Side-chain recognition between a minibinder and a YciI family protein

The surface covered by the binder combined helices and loops of a YciI family protein from an unclassified Georgenia. It offered a charged loop, an adjoining stretch of proline, leucine, alanine and tyrosine, and an aspartate on a neighboring helix. An 84-residue minibinder met it with its second and third helices. All structures and outcomes here are model predictions, plausible but untested by experiment.

Target sequence: MAMRVLLQYLAGEVPEAERADNVAALWAWVDDLAARPEHVLTVAVGEGVRVSADGVGPAAGSVFGVSVVDVADLDAATALVRDWPELAYGGAVDARPELVR

Starting binder sequence: SELLEYLLHSPYGEEYFENRLDELLARLRAIRKKLKAAKEAGDEEAEAEAEAELKAVRKDFGEFHPSLSKYRRRKREMDAAANN

This is the structural model for those sequences.
Amino acid sequence: MAMRVLLQYLAGEVPEAERADNVAALWAWVDDLAARPEHVLTVAVGEGVRVSADGVGPAAGSVFGVSVVDVADLDAATALVRDWPELAYGGAVDARPELVR
Amino acid sequence: SELLEYLLHSPYGEEYFENRLDELLARLRAIRKKLKAAKEAGDEEAEAEAEAELKAVRKDFGEFHPSLSKYRRRKREMDAAANN
């Protein structure tokens, strides 16, 4: 049995002097993830907008990328991201299972 | 390197990197807890010490990630060649 899981990459606090090396590590990590059979897609994202009843404003939060993976369970999803490089800077990965109708 | 080649042909290559990651994450967790406690206590000397330790563990992560990434790429290449 398999489940589809959304991985949301939350930014940490990366010092300017370390940013270039960290970005390179992040892309290498994504390339390794994308080579795995569990991988469905990955999208790096920029700043966004929020639509609400009050209109359109800037999106809040620290998400700068997402992946979709097909895994056996949430423990398997967490195993895929244990070595995500931005964890060293206080970043995080939220793993959320797809709701099935 | 000699270590990389050894790990690629060893049945324990994955375990080596997993053990290294466990150690690095445990160090990171301990240092971040220490930093939080120093800030809550207003202890500037302890805070500076924890920040120096944090910088050091981040440098170790910086060496770890390229090594792991290279190992994974070489493993994929070896597996692909074996299926040919």

At the start, the binder's Leu21 and Asp22 met the target's Arg82, while its Leu28, Arg58 and Phe61 gathered around target Ala88. Binder His65 lay on target Pro85, and binder Leu68 on target Asp83. Farther along the third helix, Ser69, Arg72 and Arg76 faced target Asp32. Every mutation below was made in the binder, on the best design so far.

The first trial, R58F+R73S+R76H, was expected to reduce affinity sharply. The model could not place the variant reliably. Binder Arg58 had donated a hydrogen bond to the backbone of target Ala88, which a phenylalanine side chain cannot do, and binder Arg76 had formed a salt bridge with target Asp32. Either loss may have mattered, whereas binder Arg73 had only grazed that aspartate.

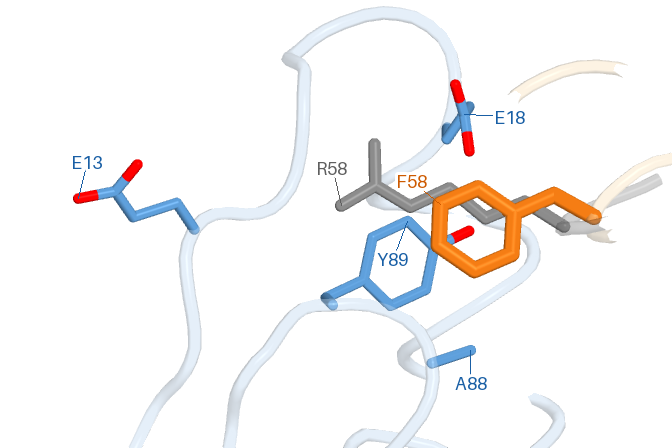
R58F laid onto the earlier pose near target Ala88 and Tyr89, with the old side chain in gray, the new in orange and target residues in blue. The close-ups each come from a single predicted structure, whose polar contacts are dashed; the description keeps to bonds found in a majority of the models.

With L25F+R32K+F61H+R76Y, predicted affinity was much lower, and no dependable binding mode emerged. The binder's Phe61, which had rested on target Ala88, became smaller and more polar, while tyrosine at 76 had no charge to offer target Asp32. Binder Leu25 and Arg32 had made only marginal contacts.

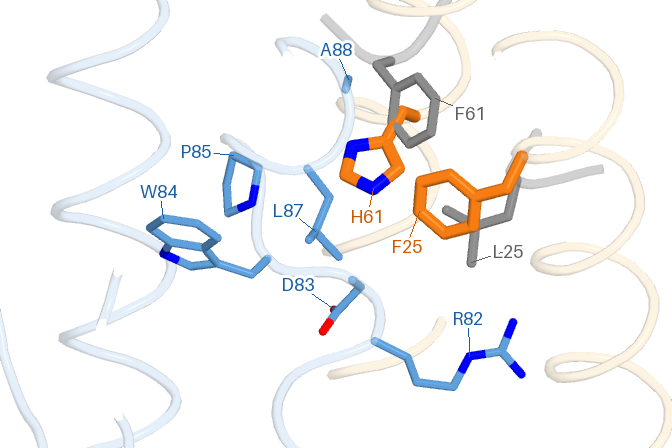
F61H and L25F with target Arg82, Asp83, Pro85 and Ala88.

L21V+R73Q also gave a far lower predicted affinity, leaving the binder's position uncertain. Its Leu21 had packed against the target's Arg82 and Asp83, and the shorter valine perhaps could not reach them. Removal of the charge at binder position 73 could also have contributed.

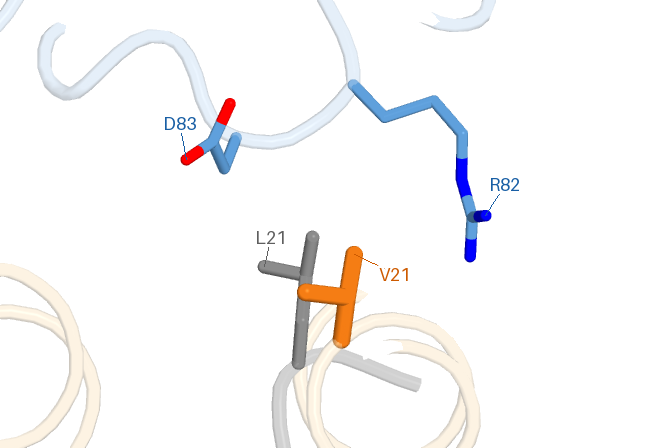
L21V beside target Arg82 and Asp83.

A large drop in affinity was predicted for L21R+D22G+L25Y+R32H, which had no convincing pose. The mutations removed the salt bridge from binder Asp22 to target Arg82 and put a positive charge next to that arginine. Glycine also tends to weaken a helix, so several causes were plausible.

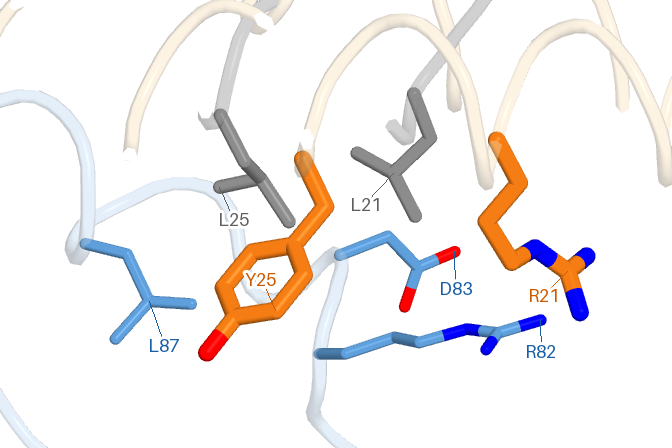
L21R and L25Y near target Arg82, Asp83 and Leu87.

D22W+H65M+L68Y was expected to reduce affinity greatly. Tryptophan could not replace the ion pair between binder Asp22 and target Arg82. The other mutations altered the side chains lying on the target's Pro85 and Asp83, but without a trustworthy complex their effects could not be traced.

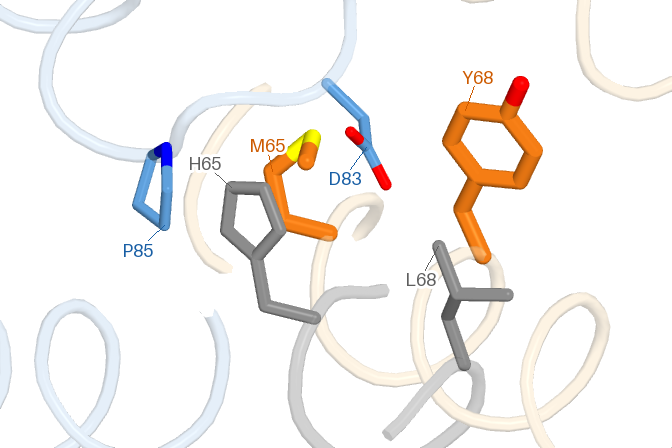
H65M and L68Y with target Asp83 and Pro85.

Predicted affinity was higher with K36E+F61W+L68K+D79E, which became the best design so far. Where binder Phe61 had packed only on target Ala88, Trp61 spread over Asp83, Pro85, Leu87 and Ala88 and hydrogen-bonded to the Pro85 backbone. Indole suits such a site because it combines a broad nonpolar face with an NH donor. Binder Lys68 formed a salt bridge with target Asp83, where leucine had merely packed, and binder His65 gained a bond to that residue's backbone. Against this, binder Arg72 lost its contacts with target Asp32 and Asp83 and came near the like charge of target Arg36. Binder positions 36 and 79 made no steady contact, so Trp61 and Lys68 were the likeliest contributors, though neither was tested alone.

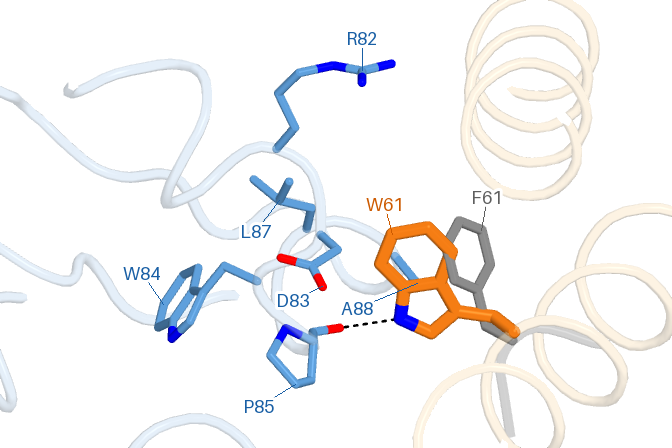
F61W among target Asp83, Pro85, Leu87 and Ala88.

L21V+L25I+L28D+W61M was expected to reduce affinity severely, and the model found no settled arrangement. Methionine lacked both the ring and the donor of binder Trp61. Aspartate at 28 introduced a charge where leucine had touched the methyl group of target Ala88, and valine again shortened binder position 21.

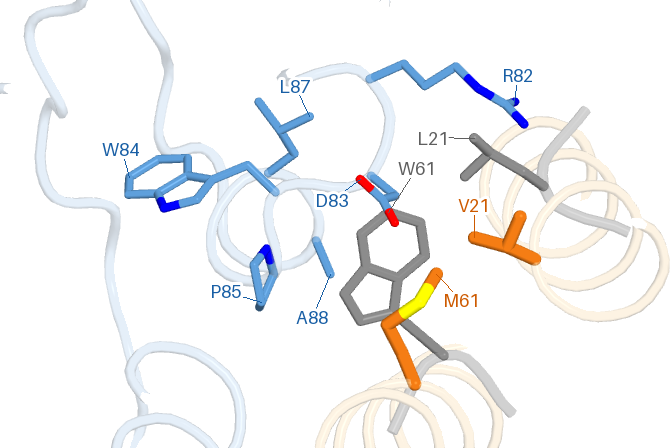
W61M and L21V with target Arg82, Asp83, Pro85 and Ala88.

For R32F+R58W, predicted affinity was much lower and the pose unreliable. In the best design so far, binder Arg32 hydrogen-bonded to the backbone of target Leu87 and Ala88, and binder Arg58 to that of Ala88. Backbone carbonyls need well-placed donors. Phenylalanine has none in its side chain, and tryptophan may have held its NH in an unsuitable position.

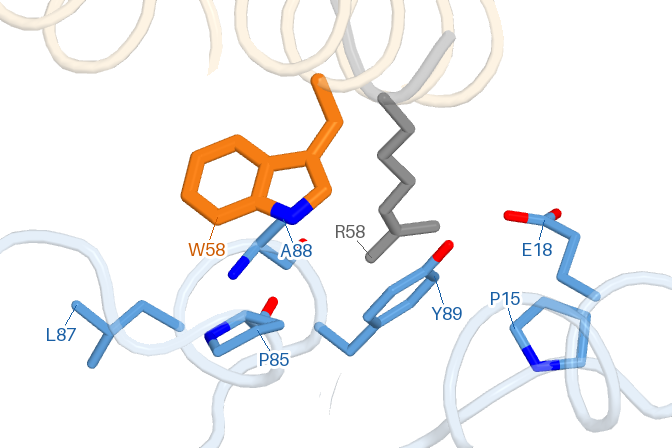
R58W laid onto the earlier pose near target Leu87, Ala88 and Tyr89.

L21D+L25R+R58I+K68R lowered predicted affinity steeply, with no credible docking. Isoleucine could not maintain the hydrogen bond from binder position 58 to target Ala88, and aspartate at 21 put a negative charge where leucine had lain against target Asp83. K68R preserved its charge, but its own effect was hidden among the others.

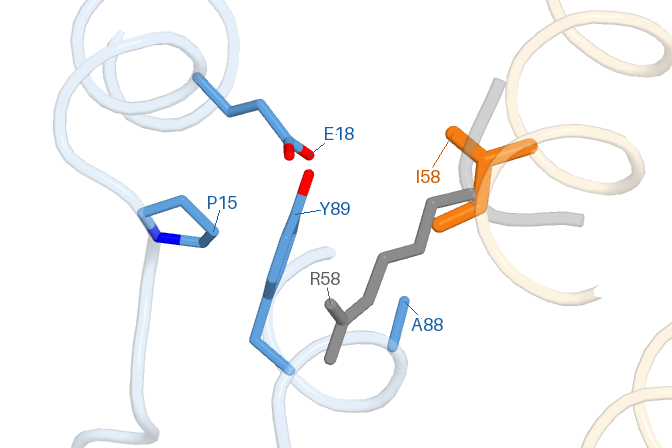
R58I laid onto the earlier pose beside target Ala88 and Tyr89.

E18D+L28M+R58K was expected to reduce affinity markedly. Binder Glu18 had formed a salt bridge with target Arg82, whereas the shorter aspartate made no lasting contact. Binder Lys58 still packed on target Tyr89 but lost both the packing and the hydrogen bond at Ala88, and binder Arg32 let go of target Leu87. Binder Met28 touched target Ala88 as leucine had. Both charges were conserved, which suggested that reach and geometry mattered too.

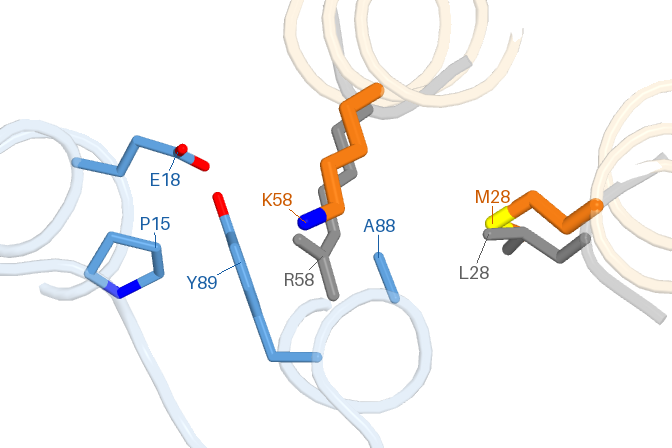
R58K and L28M near target Ala88 and Tyr89.

Predicted affinity fell a long way with E18M+R58E+F64Q, and the complex was poorly defined. Methionine removed the binder's charge at 18, opposite target Arg82, while glutamate at 58 offered an acceptor where the backbone of target Ala88 had received a donor. Binder Phe64 had only brushed target Asp83.

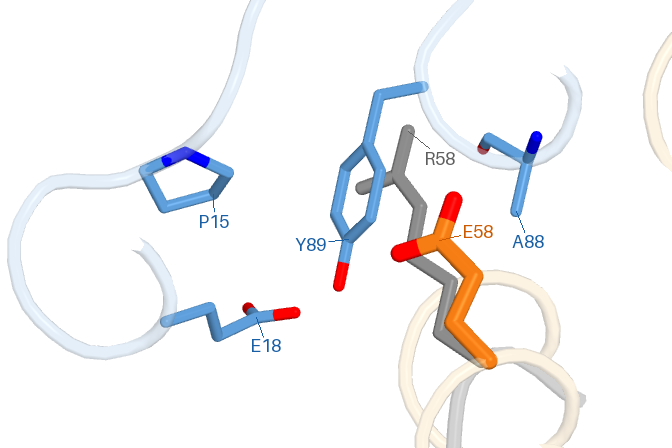
R58E laid onto the earlier pose near the target's Glu18, Ala88 and Tyr89.

The combination L25F+R58I+H65Q+K68L gave a far lower predicted affinity and no reliable pose. It removed the binder's donor to target Ala88 and its Lys68 salt bridge with target Asp83. Glutamine could in principle preserve the bond from binder His65 to the Asp83 backbone, so it was a less obvious cause.

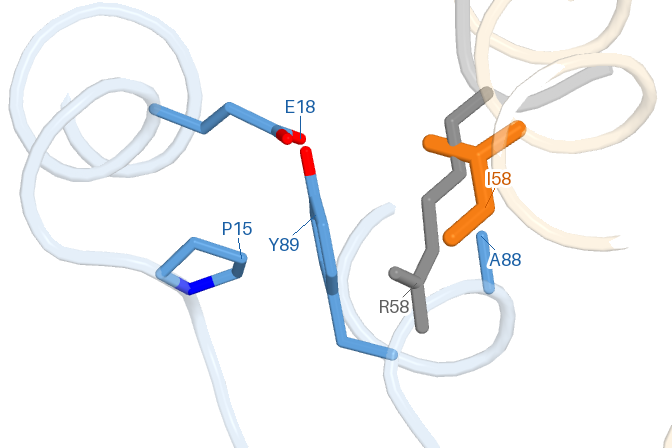
R58I with target Ala88 and Tyr89.

N19R+H65Q+S67L was expected to enhance affinity, and all three mutations were carried forward. Binder Gln65 kept the hydrogen bond to the backbone of target Asp83 and the packing on Pro85, so glutamine was evidently tolerated. Binder Lys68 added packing on target Asp83, while binder Arg72 moved away from target Arg36 and regained its packing on Asp32 and its salt bridge with Asp83. The binder's Arg19 and Leu67 made no steady contact, and which mutation prompted these adjustments remained unclear.

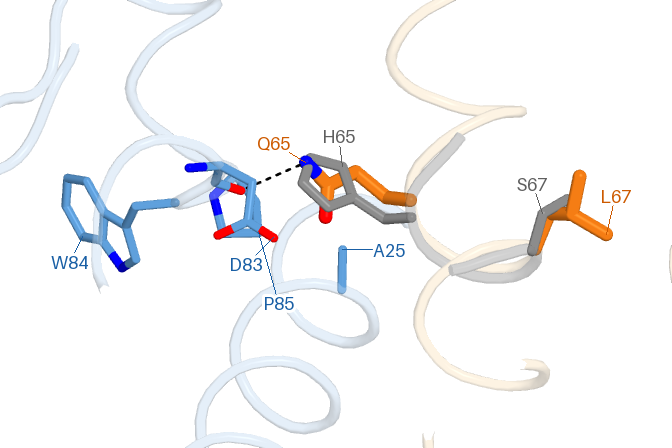
H65Q and S67L near target Asp83, Trp84 and Pro85.

With R58K+K68Q, predicted affinity was much lower. Binder Lys58 again kept target Tyr89 but lost Ala88, and the neutral Gln68 scarcely reached target Asp83, giving up the salt bridge. Binder Trp61 lost its hydrogen bond to target Pro85, and binder Gln65 switched from the backbone of target Asp83 to that of Ala25. The disturbance suggested that these contacts supported one another.

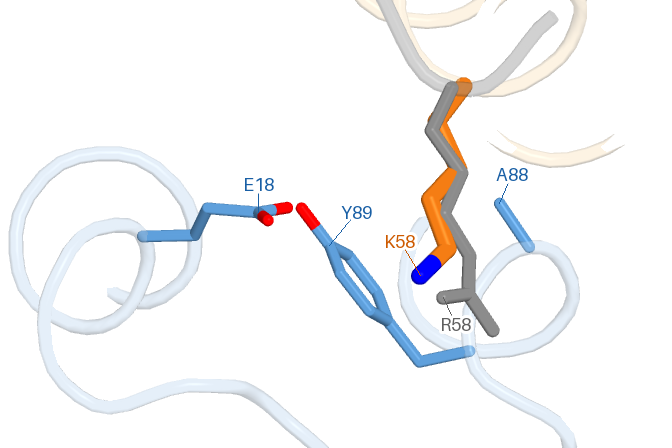
R58K beside target Ala88 and Tyr89.

V57F+R58H raised predicted affinity and became the best design so far. Binder His58 retained arginine's hydrogen bond to the backbone of target Ala88 and its packing on Ala88 and Tyr89, implying that a suitably placed donor mattered more than a full positive charge. Binder Phe57 reached target Ala88, where valine had made no steady contact, although binder Leu28 lost its packing there. Binder Lys68 gained a bond to the backbone of target Asp83. The added aromatic packing may explain the gain, but the mutations were not separated.

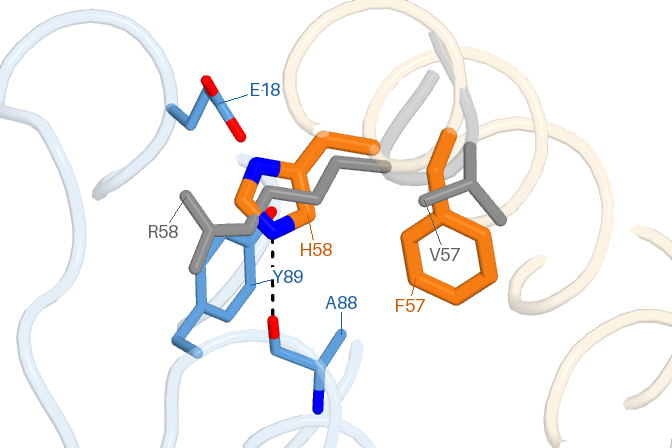
R58H and V57F with target Ala88 and Tyr89.

D22W+Q65F was expected to reduce affinity substantially, and the model could not settle on a pose. Each mutation exchanged a polar partner for a bulky ring. The binder thereby gave up the Asp22 salt bridge to target Arg82 and the Gln65 hydrogen bond to the backbone of target Asp83.

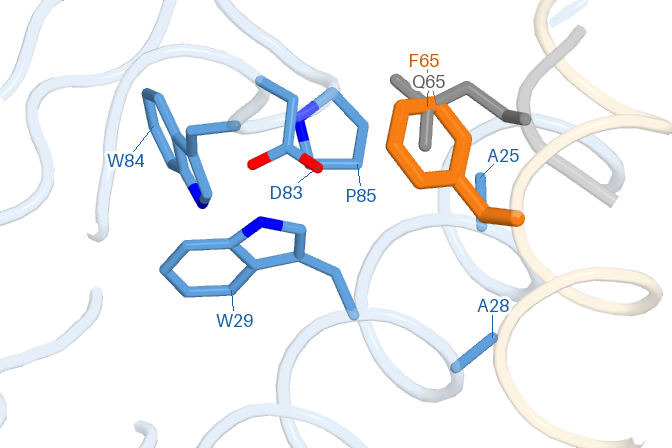
Q65F among target Ala25, Trp29, Asp83 and Pro85.

L25Q+R32T+K68H+S69Q brought a large fall in predicted affinity. Binder Thr32 lost arginine's bond to target Leu87, and binder His68 hydrogen-bonded to target Asp83 without forming a salt bridge. Binder Gln69 exchanged serine's hydrogen bond to target Asp32 for one to the backbone of target Ala28, and packed on the target's Trp29 and Asp32. Binder Gln25, like leucine, hardly met target Arg82. The binder's Leu21, Arg72 and Arg76 each lost packing, and Arg72 approached target Arg36 again. The new contacts apparently did not compensate.

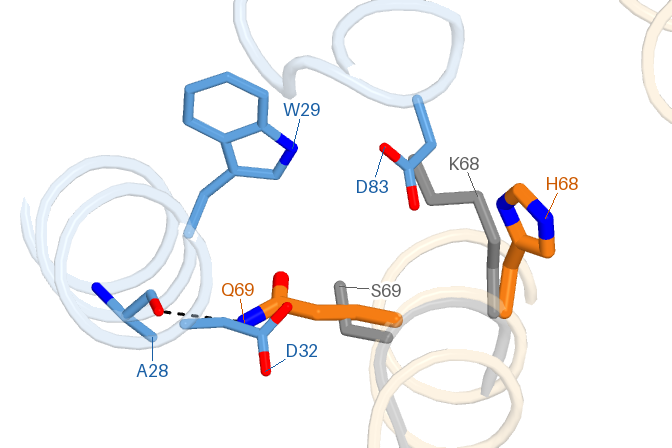
S69Q and K68H near target Ala28, Trp29, Asp32 and Asp83, with the old binder laid onto the new pose.

Predicted affinity was far lower for D22Y+L25E+L28M+R32L, whose placement was uncertain. Tyrosine removed the binder's charge at 22, opposite target Arg82, and leucine at 32 could not donate to the backbone of target Leu87. Binder Leu25 and Leu28 had been making only slight contact.

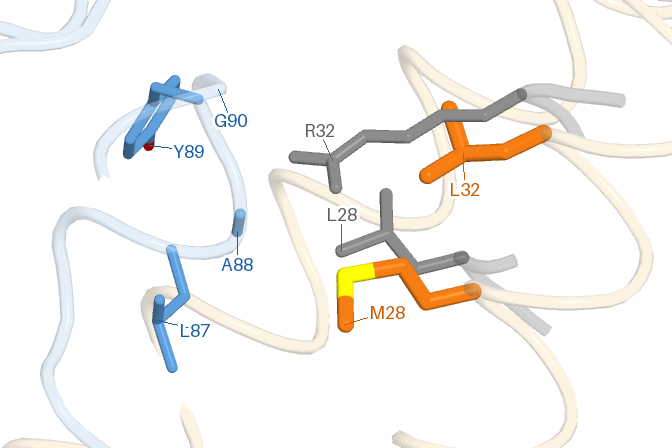
R32L and L28M near target Leu87, Ala88, Tyr89 and Gly90.

The best design overall was the one completed by V57F+R58H, carrying N19R+K36E+V57F+R58H+F61W+H65Q+S67L+L68K+D79E relative to the start. Its predicted affinity was much higher than the starting binder's, and its interface was modelled with confidence.

Final binder sequence: SELLEYLLHSPYGEEYFERRLDELLARLRAIRKKLEAAKEAGDEEAEAEAEAELKAFHKDWGEFQPLKSKYRRRKREMEAAANN

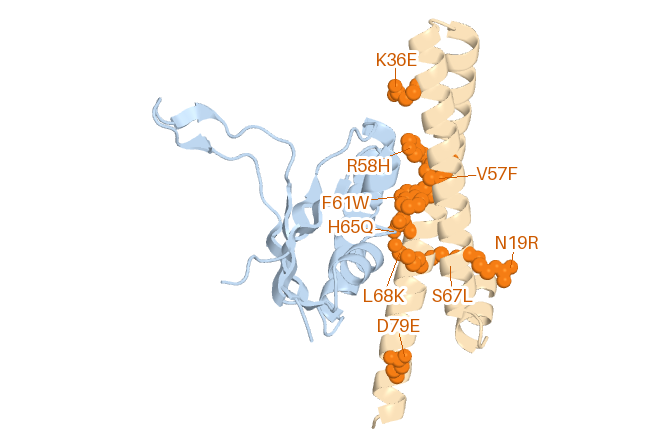
The final complex, with the target in pale blue, the binder in pale orange and side chains that differ from the start as orange spheres.

The predictions favored a binder that supplied hydrogen-bond donors to the target's exposed backbone: Arg32 to target Leu87, histidine or arginine at 58 to target Ala88, Trp61 to target Pro85, and glutamine or histidine at 65 to target Asp83. Aromatic packing from binder Phe57 and Trp61 covered the target's Ala88 and Pro85. Complementary charges flanked this center. The binder's Glu18 and Asp22 paired with target Arg82, with binder Leu21 packed alongside. Its Lys68 and Arg72 paired with target Asp83, and its Ser69 and Arg76 engaged target Asp32.

The predictions disfavored designs that shortened binder position 18 or 21, removed the acid at 22, neutralized 68 or 76, or replaced Arg32. They also went against those with a smaller side chain at 61, methionine or phenylalanine at 65, or lysine, glutamate or a large hydrophobic residue at 58. Since mutations always came in groups, these preferences were inferences, but together they pointed to adding nonpolar contact while keeping the backbone hydrogen bonds and salt bridges in place.